Student: The target is a bacterial DUF458 domain-containing protein.

Target sequence: MFQSPTYGGLELPQIREKILEFLSKEPEKKYQLVVGTDSQPHNGQGVDFVTAIVVHCIGTGGIYFWKRVVNKKHYVLRQRMYEEATMSLEMAETVLALLHKDGITKYDVEIHVDIGTFGDTREMIQEIVGMIRGSGYTVKTKPESYAASKVADRYT

Starting binder sequence: MELTEEEKREEQREQFYEGIEKFEKIIKNIPSSLTKEEKVEILLRVMEELAKKIKDPDDAKLFRRVAKFMIKAFIRSQ

The two are predicted to dock like this:
Amino acid sequence: MFQSPTYGGLELPQIREKILEFLSKEPEKKYQLVVGTDSQPHNGQGVDFVTAIVVHCIGTGGIYFWKRVVNKKHYVLRQRMYEEATMSLEMAETVLALLHKDGITKYDVEIHVDIGTFGDTREMIQEIVGMIRGSGYTVKTKPESYAASKVADRYT
Amino acid sequence: MELTEEEKREEQREQFYEGIEKFEKIIKNIPSSLTKEEKVEILLRVMEELAKKIKDPDDAKLFRRVAKFMIKAFIRSQ
């Protein structure tokens, strides 16, 4: 189940409906779909992942949804970054497939990766960024990646 | 000297990273003369062979998910 500060608890069909309603209010405007995943420790047992979906109307505002998943697997940083990126890519594909059924294909799609660009993770970052860009998406890394981390901080 | 639990977990995680590195190298060296369909077929087979070498089943599952996106990105660039 997803959550939204505006709409409460939702499932994917309802999210599709709310996104379509949002787009219909100003159909001439440009929209951006942003997806990101962040993680934090879960009470000493596993990892909380938060995946956020943001639909942003350029120059005006947006709506957003998030899903929280608890995973008991132990991750180290590098492996967790692969998981976060993959969860975001999978969610973006799911959302775009739902919207594509209605002929809506005019999104600028951006994936947020909660990874810095410095230090021991540089090669991994290049692989993950390449994978995301190769999927046809724009990518943002720290400090410009905000979608999941702002939701995780605010609502967890 | 006996390995700690953390050292044992690090050894298992090495298989995941080794798999990713090997897969990336294989993608970079796949013959350009192959069709897109042949490239996908070969890369999916290689993905499964590499995943079998990853002992931890959750790591192997994550490897497959990452590898599938690596294949998609590569084919899109062709």
């Amino acid at each position: 189940m997803f959550q939204s500060p505006t709409y409460g608890g939702l499932e994917l069909p309802q999210i599709r409906e709310k996104i379509l309603e949002f787009l219909s209010k100003e159909p001439e405007k440009k929209y951006q779909l942003v997806v990101g995943t962040d993680s934090q420790p879960h009470n000493g047992q596993g990892v909380d992942f938060v995946t956020a979906i943001v639909v942003h109307c350029i120059g005006t505002g947006g709506i957003y949804f998030w899903k929280r998943v608890v995973n008991k697997k132990h991750y180290v940083l590098r492996q967790r970054m692969y998981e976060e990126a993959t969860m975001s890519l999978e969610m973006a594909e799911t959302v775009l497939a739902l919207l594509h059924k209605d002929g809506i294909t005019k999104y600028d799609v951006e994936i947020h990766v909660d990874i810095g660009t410095f230090g021991d993770t540089r090669e991994m970052i290049q692989e993950i960024v390449g994978m995301i860009r190769g999927s046809g998406y724009t990518v943002k890394t720290k400090p410009e990646s905000y979608a999941a981390s702002k939701v995780a901080d605010r609502y967890t | 000297m006996e390995l700690t639990e953390e050292e044992k977990r690090e050894e298992q995680r090495e298989q995941f990273y080794e798999g990713i590195e090997k897969f990336e190298k294989i993608i970079k060296n796949i013959p350009s003369s192959l069709t897109k369909e042949e490239k996908v077929e070969i890369l999916l087979r290689v993905m499964e062979e590499l995943a079998k070498k990853i002992k931890d089943p959750d790591d192997a599952k994550l490897f497959r998910r990452v590898a599938k996106f690596m294949i998609k990105a590569f084919i899109r660039s062709q």

Tutor: All the structures and binding outcomes we discuss are computed predictions, not measurements.

Student: Should the binder substitution S77T be considered a downgrade from the starting design?

Tutor: No, it is predicted to be essentially a lateral move. Neither serine nor threonine at this helix 3 position keeps a steady contact, so the added methyl group has little to act on. Elsewhere, binder Asp56 loses its salt bridge to target Lys73. The starting design remains the running best.

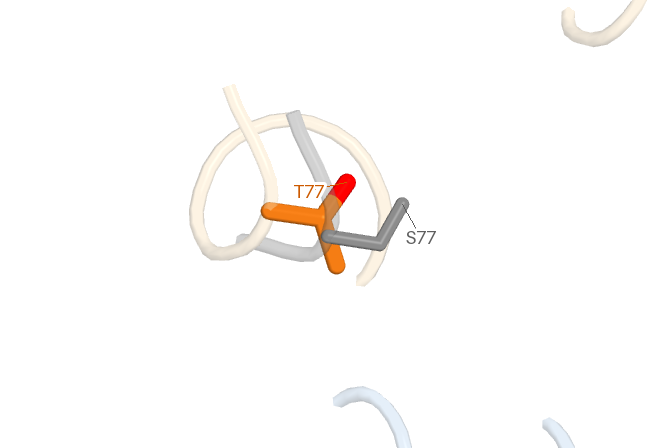
S77T, with no target residue near enough to draw; close-ups show the old side chain in gray, the new in orange and target residues in blue. Only one of the repeated predictions is pictured each time, with dashes for its possible hydrogen bonds; the discussion ignores those that don't recur across predictions.

Student: How does R13M with A73L look for binding?

Tutor: Very poor; predicted binding deteriorates sharply. Binder Arg13 in helix 1 rests on target Val76, and binder Ala73 in helix 3 sits against target Gly134. The variant cannot be placed reliably, so its contacts are unknown. Alanine facing glycine lets helices approach closely, and leucine may be too bulky there, but either substitution could be responsible.

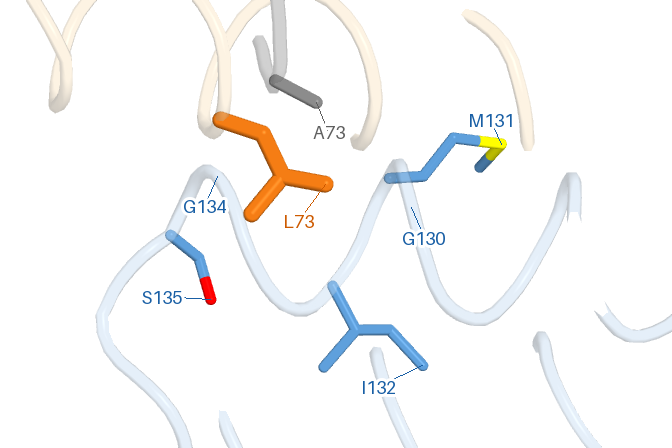
A73L beside target Gly130, Met131, Gly134 and Ser135.

Student: With F16N and R65M, is binding tightened or loosened?

Tutor: Loosened, by the look of the prediction. Binder Phe16 in helix 1 leans on target Tyr82, while binder Arg65 in helix 3 forms salt bridges with target Glu83 and Glu90. This step removes both an aromatic ring and a complementary charge. Either loss could matter, and the variant has no dependable bound structure to inspect.

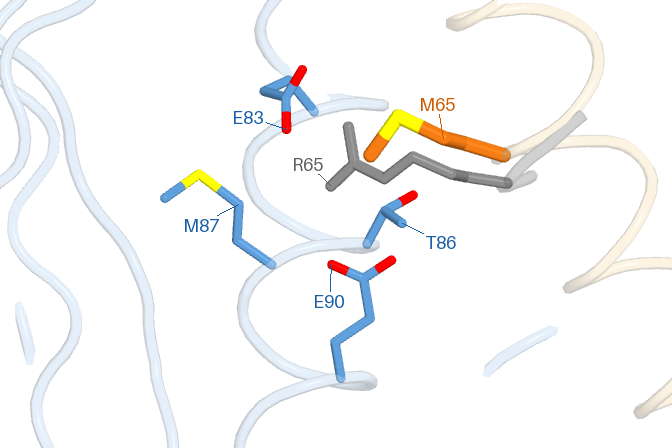
R65M laid onto the earlier design's pose, with target Glu83, Thr86, Met87 and Glu90.

Student: What is the expected binding outcome of R9K?

Tutor: Probably unchanged binding. Binder Arg9 in helix 1 only grazes target His74, and lysine keeps the charge without finding a lasting partner. There seems to be little to lose here in this design, which stays the running best.

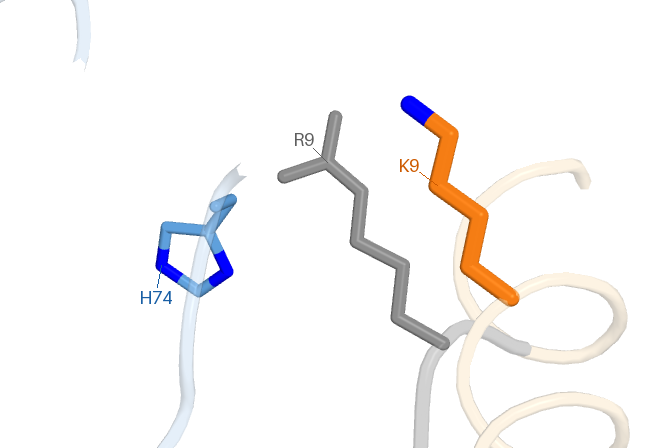
R9K near target His74.

Student: True or false: relative to the running best, Y17L with M70K would favor binding.

Tutor: True, as predicted, and both are carried forward. In helix 1, binder Leu17 keeps tyrosine's contact with target Arg78 but gives up a hydrogen bond to the backbone of target Gln79. In helix 3, binder Met70 only brushes target Met131, whereas Lys70 lies against it and forms a salt bridge with target Glu127. Lysine's hydrocarbon stem and charged tip suit that pair. Binder Phe16 and Ile20 also gain contacts with target Gln79 and Tyr82, respectively. Neither substitution can take the credit alone.

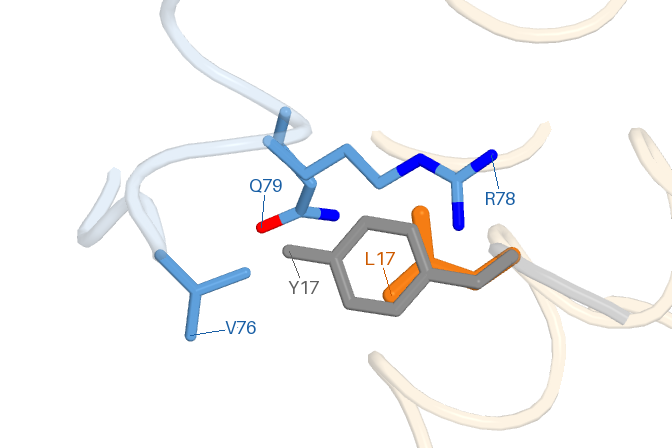
Y17L with target Val76, Arg78 and Gln79.

Student: Should we consider K70H a downgrade from the running best?

Tutor: No, the prediction is a lateral move, and Lys70 stays. Histidine still touches target Met131 but lacks the salt bridge to target Glu127. Binder Lys28 takes up that partner, and binder Glu24 gains a hydrogen bond to target Tyr82, which may compensate.

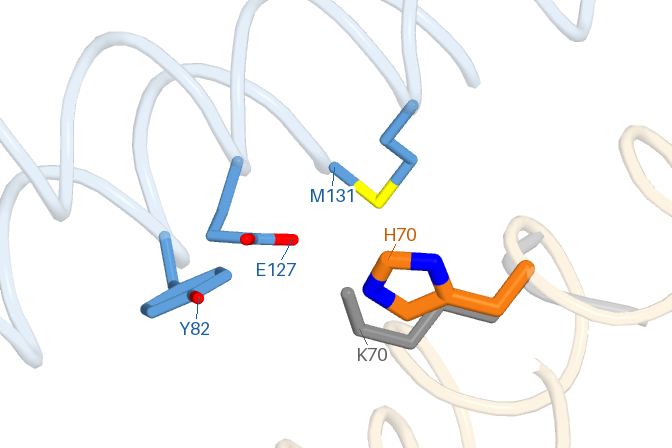
K70H with target Tyr82, Glu127 and Met131.

Student: How does E10K with K70R look for binding?

Tutor: Unremarkable, with predicted binding unchanged, so neither is kept. Binder position 10 in helix 1 has no stable contact with either charge. Binder Arg70 merely skims target Met131 and makes no bridge to target Glu127. That suggests the Lys70 salt bridge is dispensable, however well matched it looks.

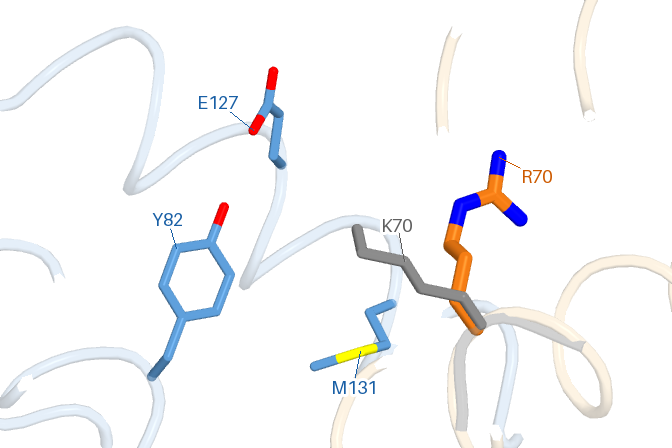
K70R with target Tyr82, Glu127 and Met131.

Student: Do F16W and D59A together tighten or loosen binding?

Tutor: They loosen it, as modelled. Binder Trp16 touches target Gln79 and Tyr82, just as phenylalanine does. Binder Asp59 in helix 3 has a salt bridge to target Lys73 and a hydrogen bond to target Gln79, and alanine can make neither. Those losses are a plausible cause, though the larger ring may contribute.

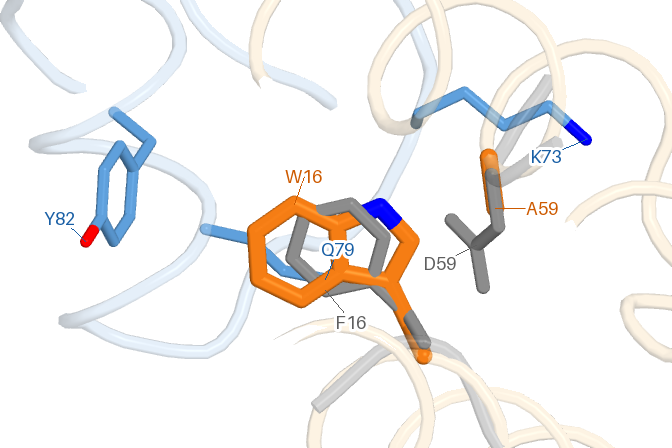
F16W and D59A with target Lys73, Gln79 and Tyr82.

Student: What outcome is expected from D59T?

Tutor: Probably greatly diminished binding. Binder Thr59 preserves the hydrogen bond to target Gln79 but has no charge to pair with target Lys73. As with alanine, the result suggests that aspartate is valuable in this design. Threonine also branches close to the backbone, which helices tend to tolerate poorly.

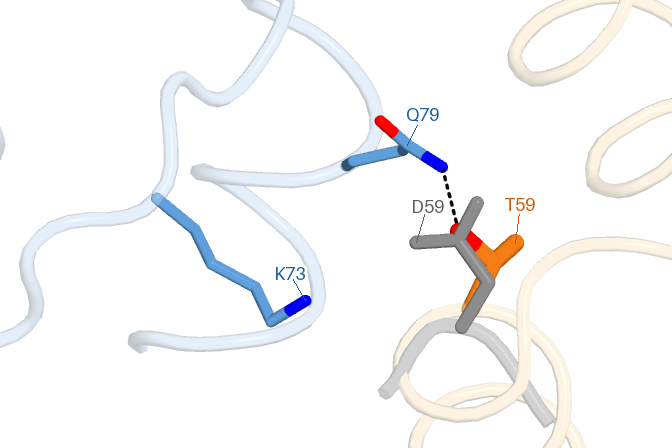
D59T with target Lys73 and Gln79.

Student: True or false: F69R would favor binding over the running best.

Tutor: False; it is predicted to disfavor binding strongly. Binder Phe69 in helix 3 nestles among target Thr86, Leu89, Glu90, Glu93 and Met131. Arginine still reaches Leu89 and Met131 and even forms a salt bridge with Glu93, but loses Thr86 and Glu90. A flexible, charged chain seems a poor replacement for a ring covering this partly hydrophobic patch.

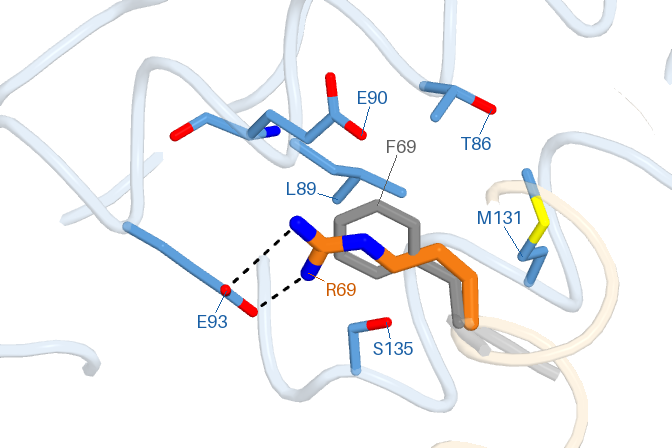
F69R among target Thr86, Leu89, Glu90, Glu93 and Met131.

Student: Would the R65N variant count as a downgrade?

Tutor: Yes, a predicted downgrade. Binder Arg65 bridges target Glu83 and Glu90 and hydrogen-bonds to target Thr86. Short, neutral asparagine simply rests against Thr86. This acidic patch appears to prefer a long, positive side chain, which also fits the earlier step containing R65M.

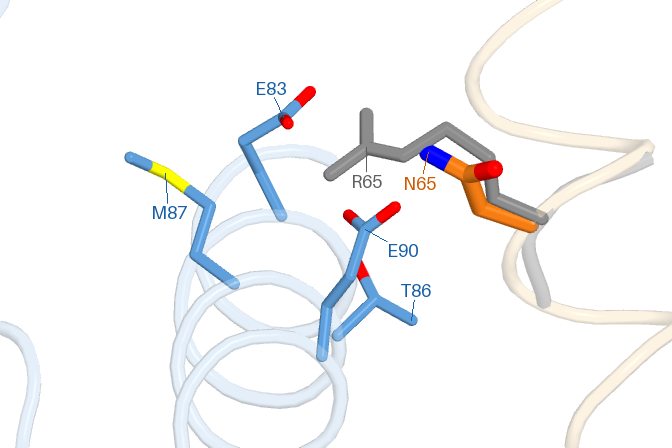
R65N with target Glu83, Thr86, Met87 and Glu90.

Student: How do E24A and L62R look together?

Tutor: Very poor; computed binding falls steeply, and the variant's position on the target is uncertain. Replacing binder Glu24 in helix 1 removes a negative charge near target Glu127, which might seem helpful. Binder Leu62 in helix 3 lies against target Glu83, so arginine might seem attractive too. It may simply not fit, but this step cannot separate the two effects.

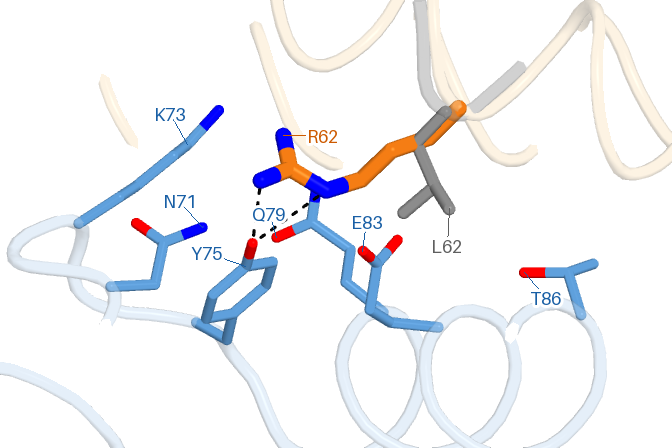
L62R with target Lys73, Tyr75, Gln79, Glu83 and Thr86.

Student: With E24Q and A73R, is binding tightened or loosened?

Tutor: Loosened, going by the prediction. Binder Gln24 removes the like charge near target Glu127 but finds no steady partner. Binder Arg73 keeps alanine's contact with target Gly134 and extends to target Gly130, while binder Lys70 loses touch with target Met131. Crowding at position 73 would fit both this step and the one containing A73L, though neither isolates it.

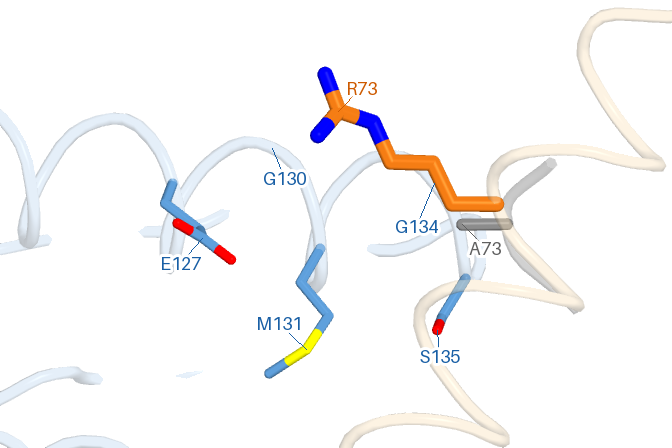
A73R with target Glu127, Gly130, Met131 and Gly134.

Student: What binding outcome should we expect from R76N?

Tutor: Probably improved binding, making this the new running best. Binder Arg76, near the end of helix 3, lies across target Ser135 and Gly136. Asparagine instead hydrogen-bonds to the backbone of target Gly134. Glycine leaves its backbone accessible, and a short amide may engage it with less flexibility to surrender than arginine has.

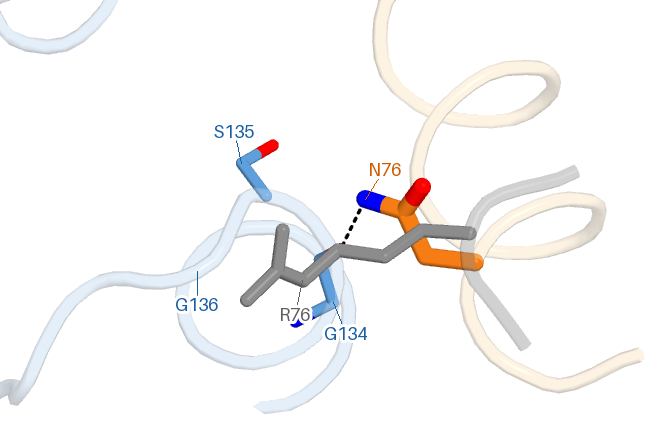
R76N with target Gly134, Ser135 and Gly136.

Student: True or false: R13F would favor binding relative to this running best.

Tutor: True, in the prediction, and it is carried forward. Binder Arg13 touches target Val76, while Phe13 spreads across target Val76, Arg78 and Gln79. Binder Arg9 and Glu10 also reach Val76, and binder Glu14 forms a salt bridge with Arg78. The ring may help by adding packing surface and removing a positive charge near that target arginine. Meanwhile, binder Asp59 loses its bonds to target Lys73 and Gln79, so their importance seems to depend on the surrounding design.

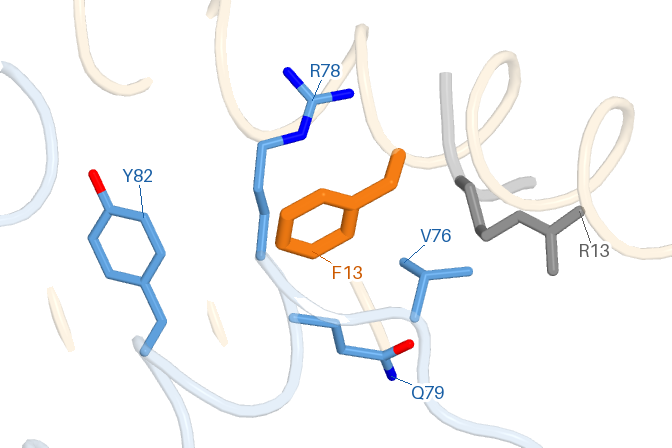
R13F with target Val76, Arg78, Gln79 and Tyr82.

Student: Does K68R compromise binding relative to the running best?

Tutor: No, it is predicted to match it, and Lys68 stays. Although this binder position adjoins Phe69, neither side chain engages the target consistently. Consecutive residues in a helix point in quite different directions.

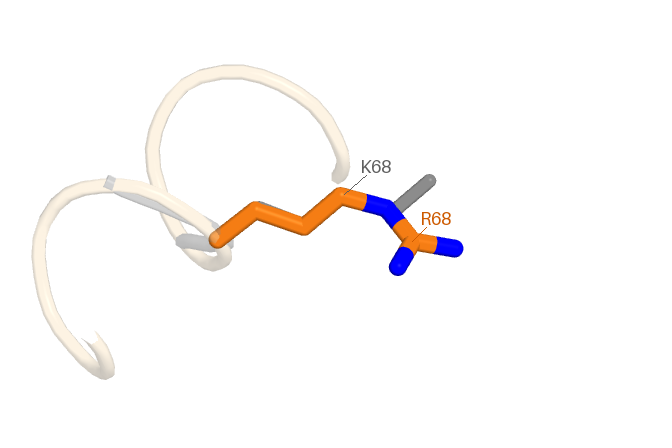
K68R, with no target residue close enough to draw.

Student: Should R9Q with F69Q be considered a downgrade?

Tutor: Yes, a large predicted downgrade. Binder Phe69 contacts target Thr86, Leu89, Glu90 and Met131, but glutamine retains only Leu89. Binder Gln9 keeps arginine's contact with target Val76 and hydrogen bond to target Gln79, adding a bond to the backbone of target His74. Given F69R, the missing ring is the likelier culprit, though both substitutions could contribute.

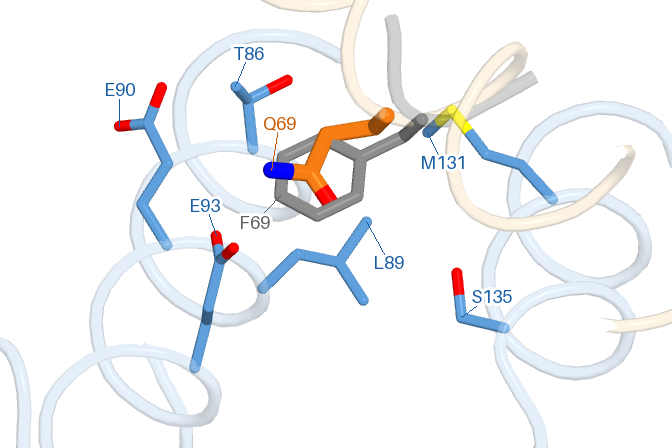
F69Q among target Thr86, Leu89, Glu90 and Met131.

Student: How does R9Q look on its own?

Tutor: Poor; predicted binding deteriorates, though less than with the pair, which points to an added cost from F69Q. Binder Gln9 again makes its extra hydrogen bond, but binder Phe13, Leu17 and Phe69 lose contact with target Val76, Arg78 and Thr86, respectively. The local contacts don't explain the decline; those wider losses might.

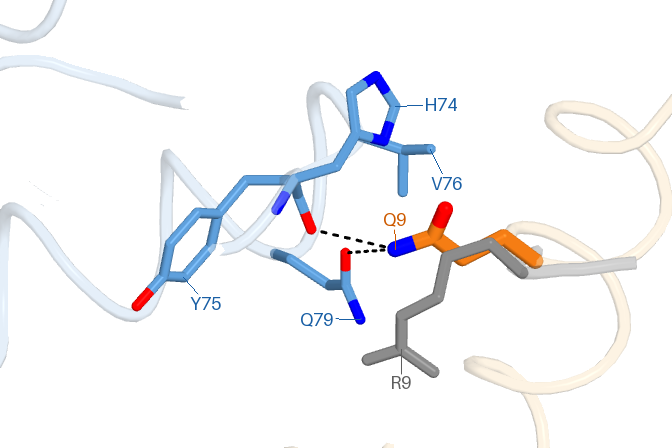
R9Q with target His74, Tyr75, Val76 and Gln79.

Student: With D59N and L62F, is binding tightened or loosened?

Tutor: Greatly loosened, by the look of the prediction. Binder Asp59 now only brushes target Gln79, whereas asparagine hydrogen-bonds to it and to target Lys73. Binder Phe62 adds target Tyr82 and Thr86 to leucine's contact with target Glu83. Yet binder Arg9 loses target Val76 and Gln79, and binder Leu17 loses target Arg78. Extra bulk at position 62 may unseat helix 1, though the lost charge at 59 could also matter.

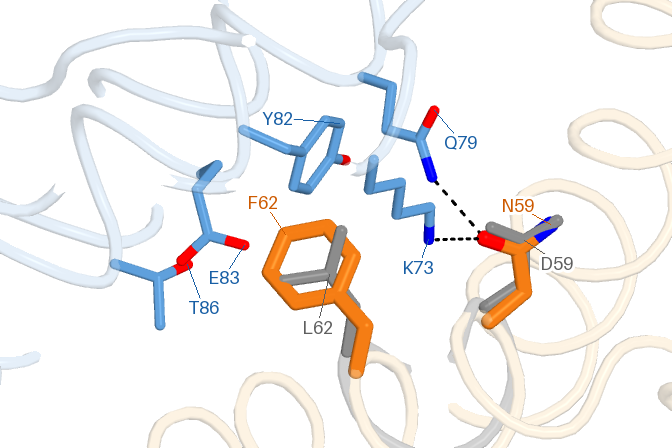
L62F and D59N with target Lys73, Gln79, Tyr82, Glu83 and Thr86.

Student: Which design is best overall?

Tutor: The one carrying R13F, Y17L, M70K and R76N. It is predicted to bind far better than the start, and its interface is modelled with confidence.

Its sequence: MELTEEEKREEQFEQFLEGIEKFEKIIKNIPSSLTKEEKVEILLRVMEELAKKIKDPDDAKLFRRVAKFKIKAFINSQ

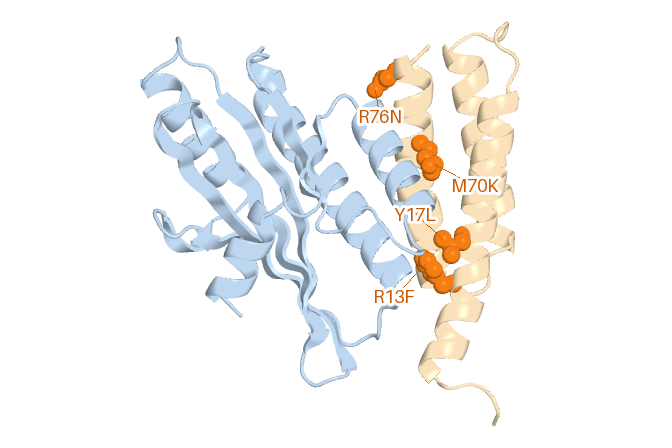
The final complex, with the target pale blue, the binder pale orange and side chains that differ from the start as orange spheres.

Student: What does this target want from a binder?

Tutor: The predictions favor two helices that combine close packing with complementary charges. On binder helix 3, the clearest preferences are aromatic Phe69 against target Leu89 and Met131, long, positive Arg65 between target Glu83 and Glu90, and the short amide of Asn76 at the backbone of target Gly134.

On binder helix 1, they favor aromatic Phe13 across target Val76, Arg78 and Gln79, with arginine rather than glutamine at position 9. Binder Phe16 stays against target Tyr82. Binder Leu17 and Lys70 are favored as a pair, although position 70 tolerates histidine or arginine.

They argue against polar replacements for binder Phe69, neutralizing binder Arg65, or removing the charge of binder Asp59, especially while it pairs with target Lys73. Larger side chains at binder Leu62 and Ala73 also look risky, though that evidence comes only from paired substitutions. A new hydrogen bond or salt bridge need not improve predicted binding when existing packing is lost along with it.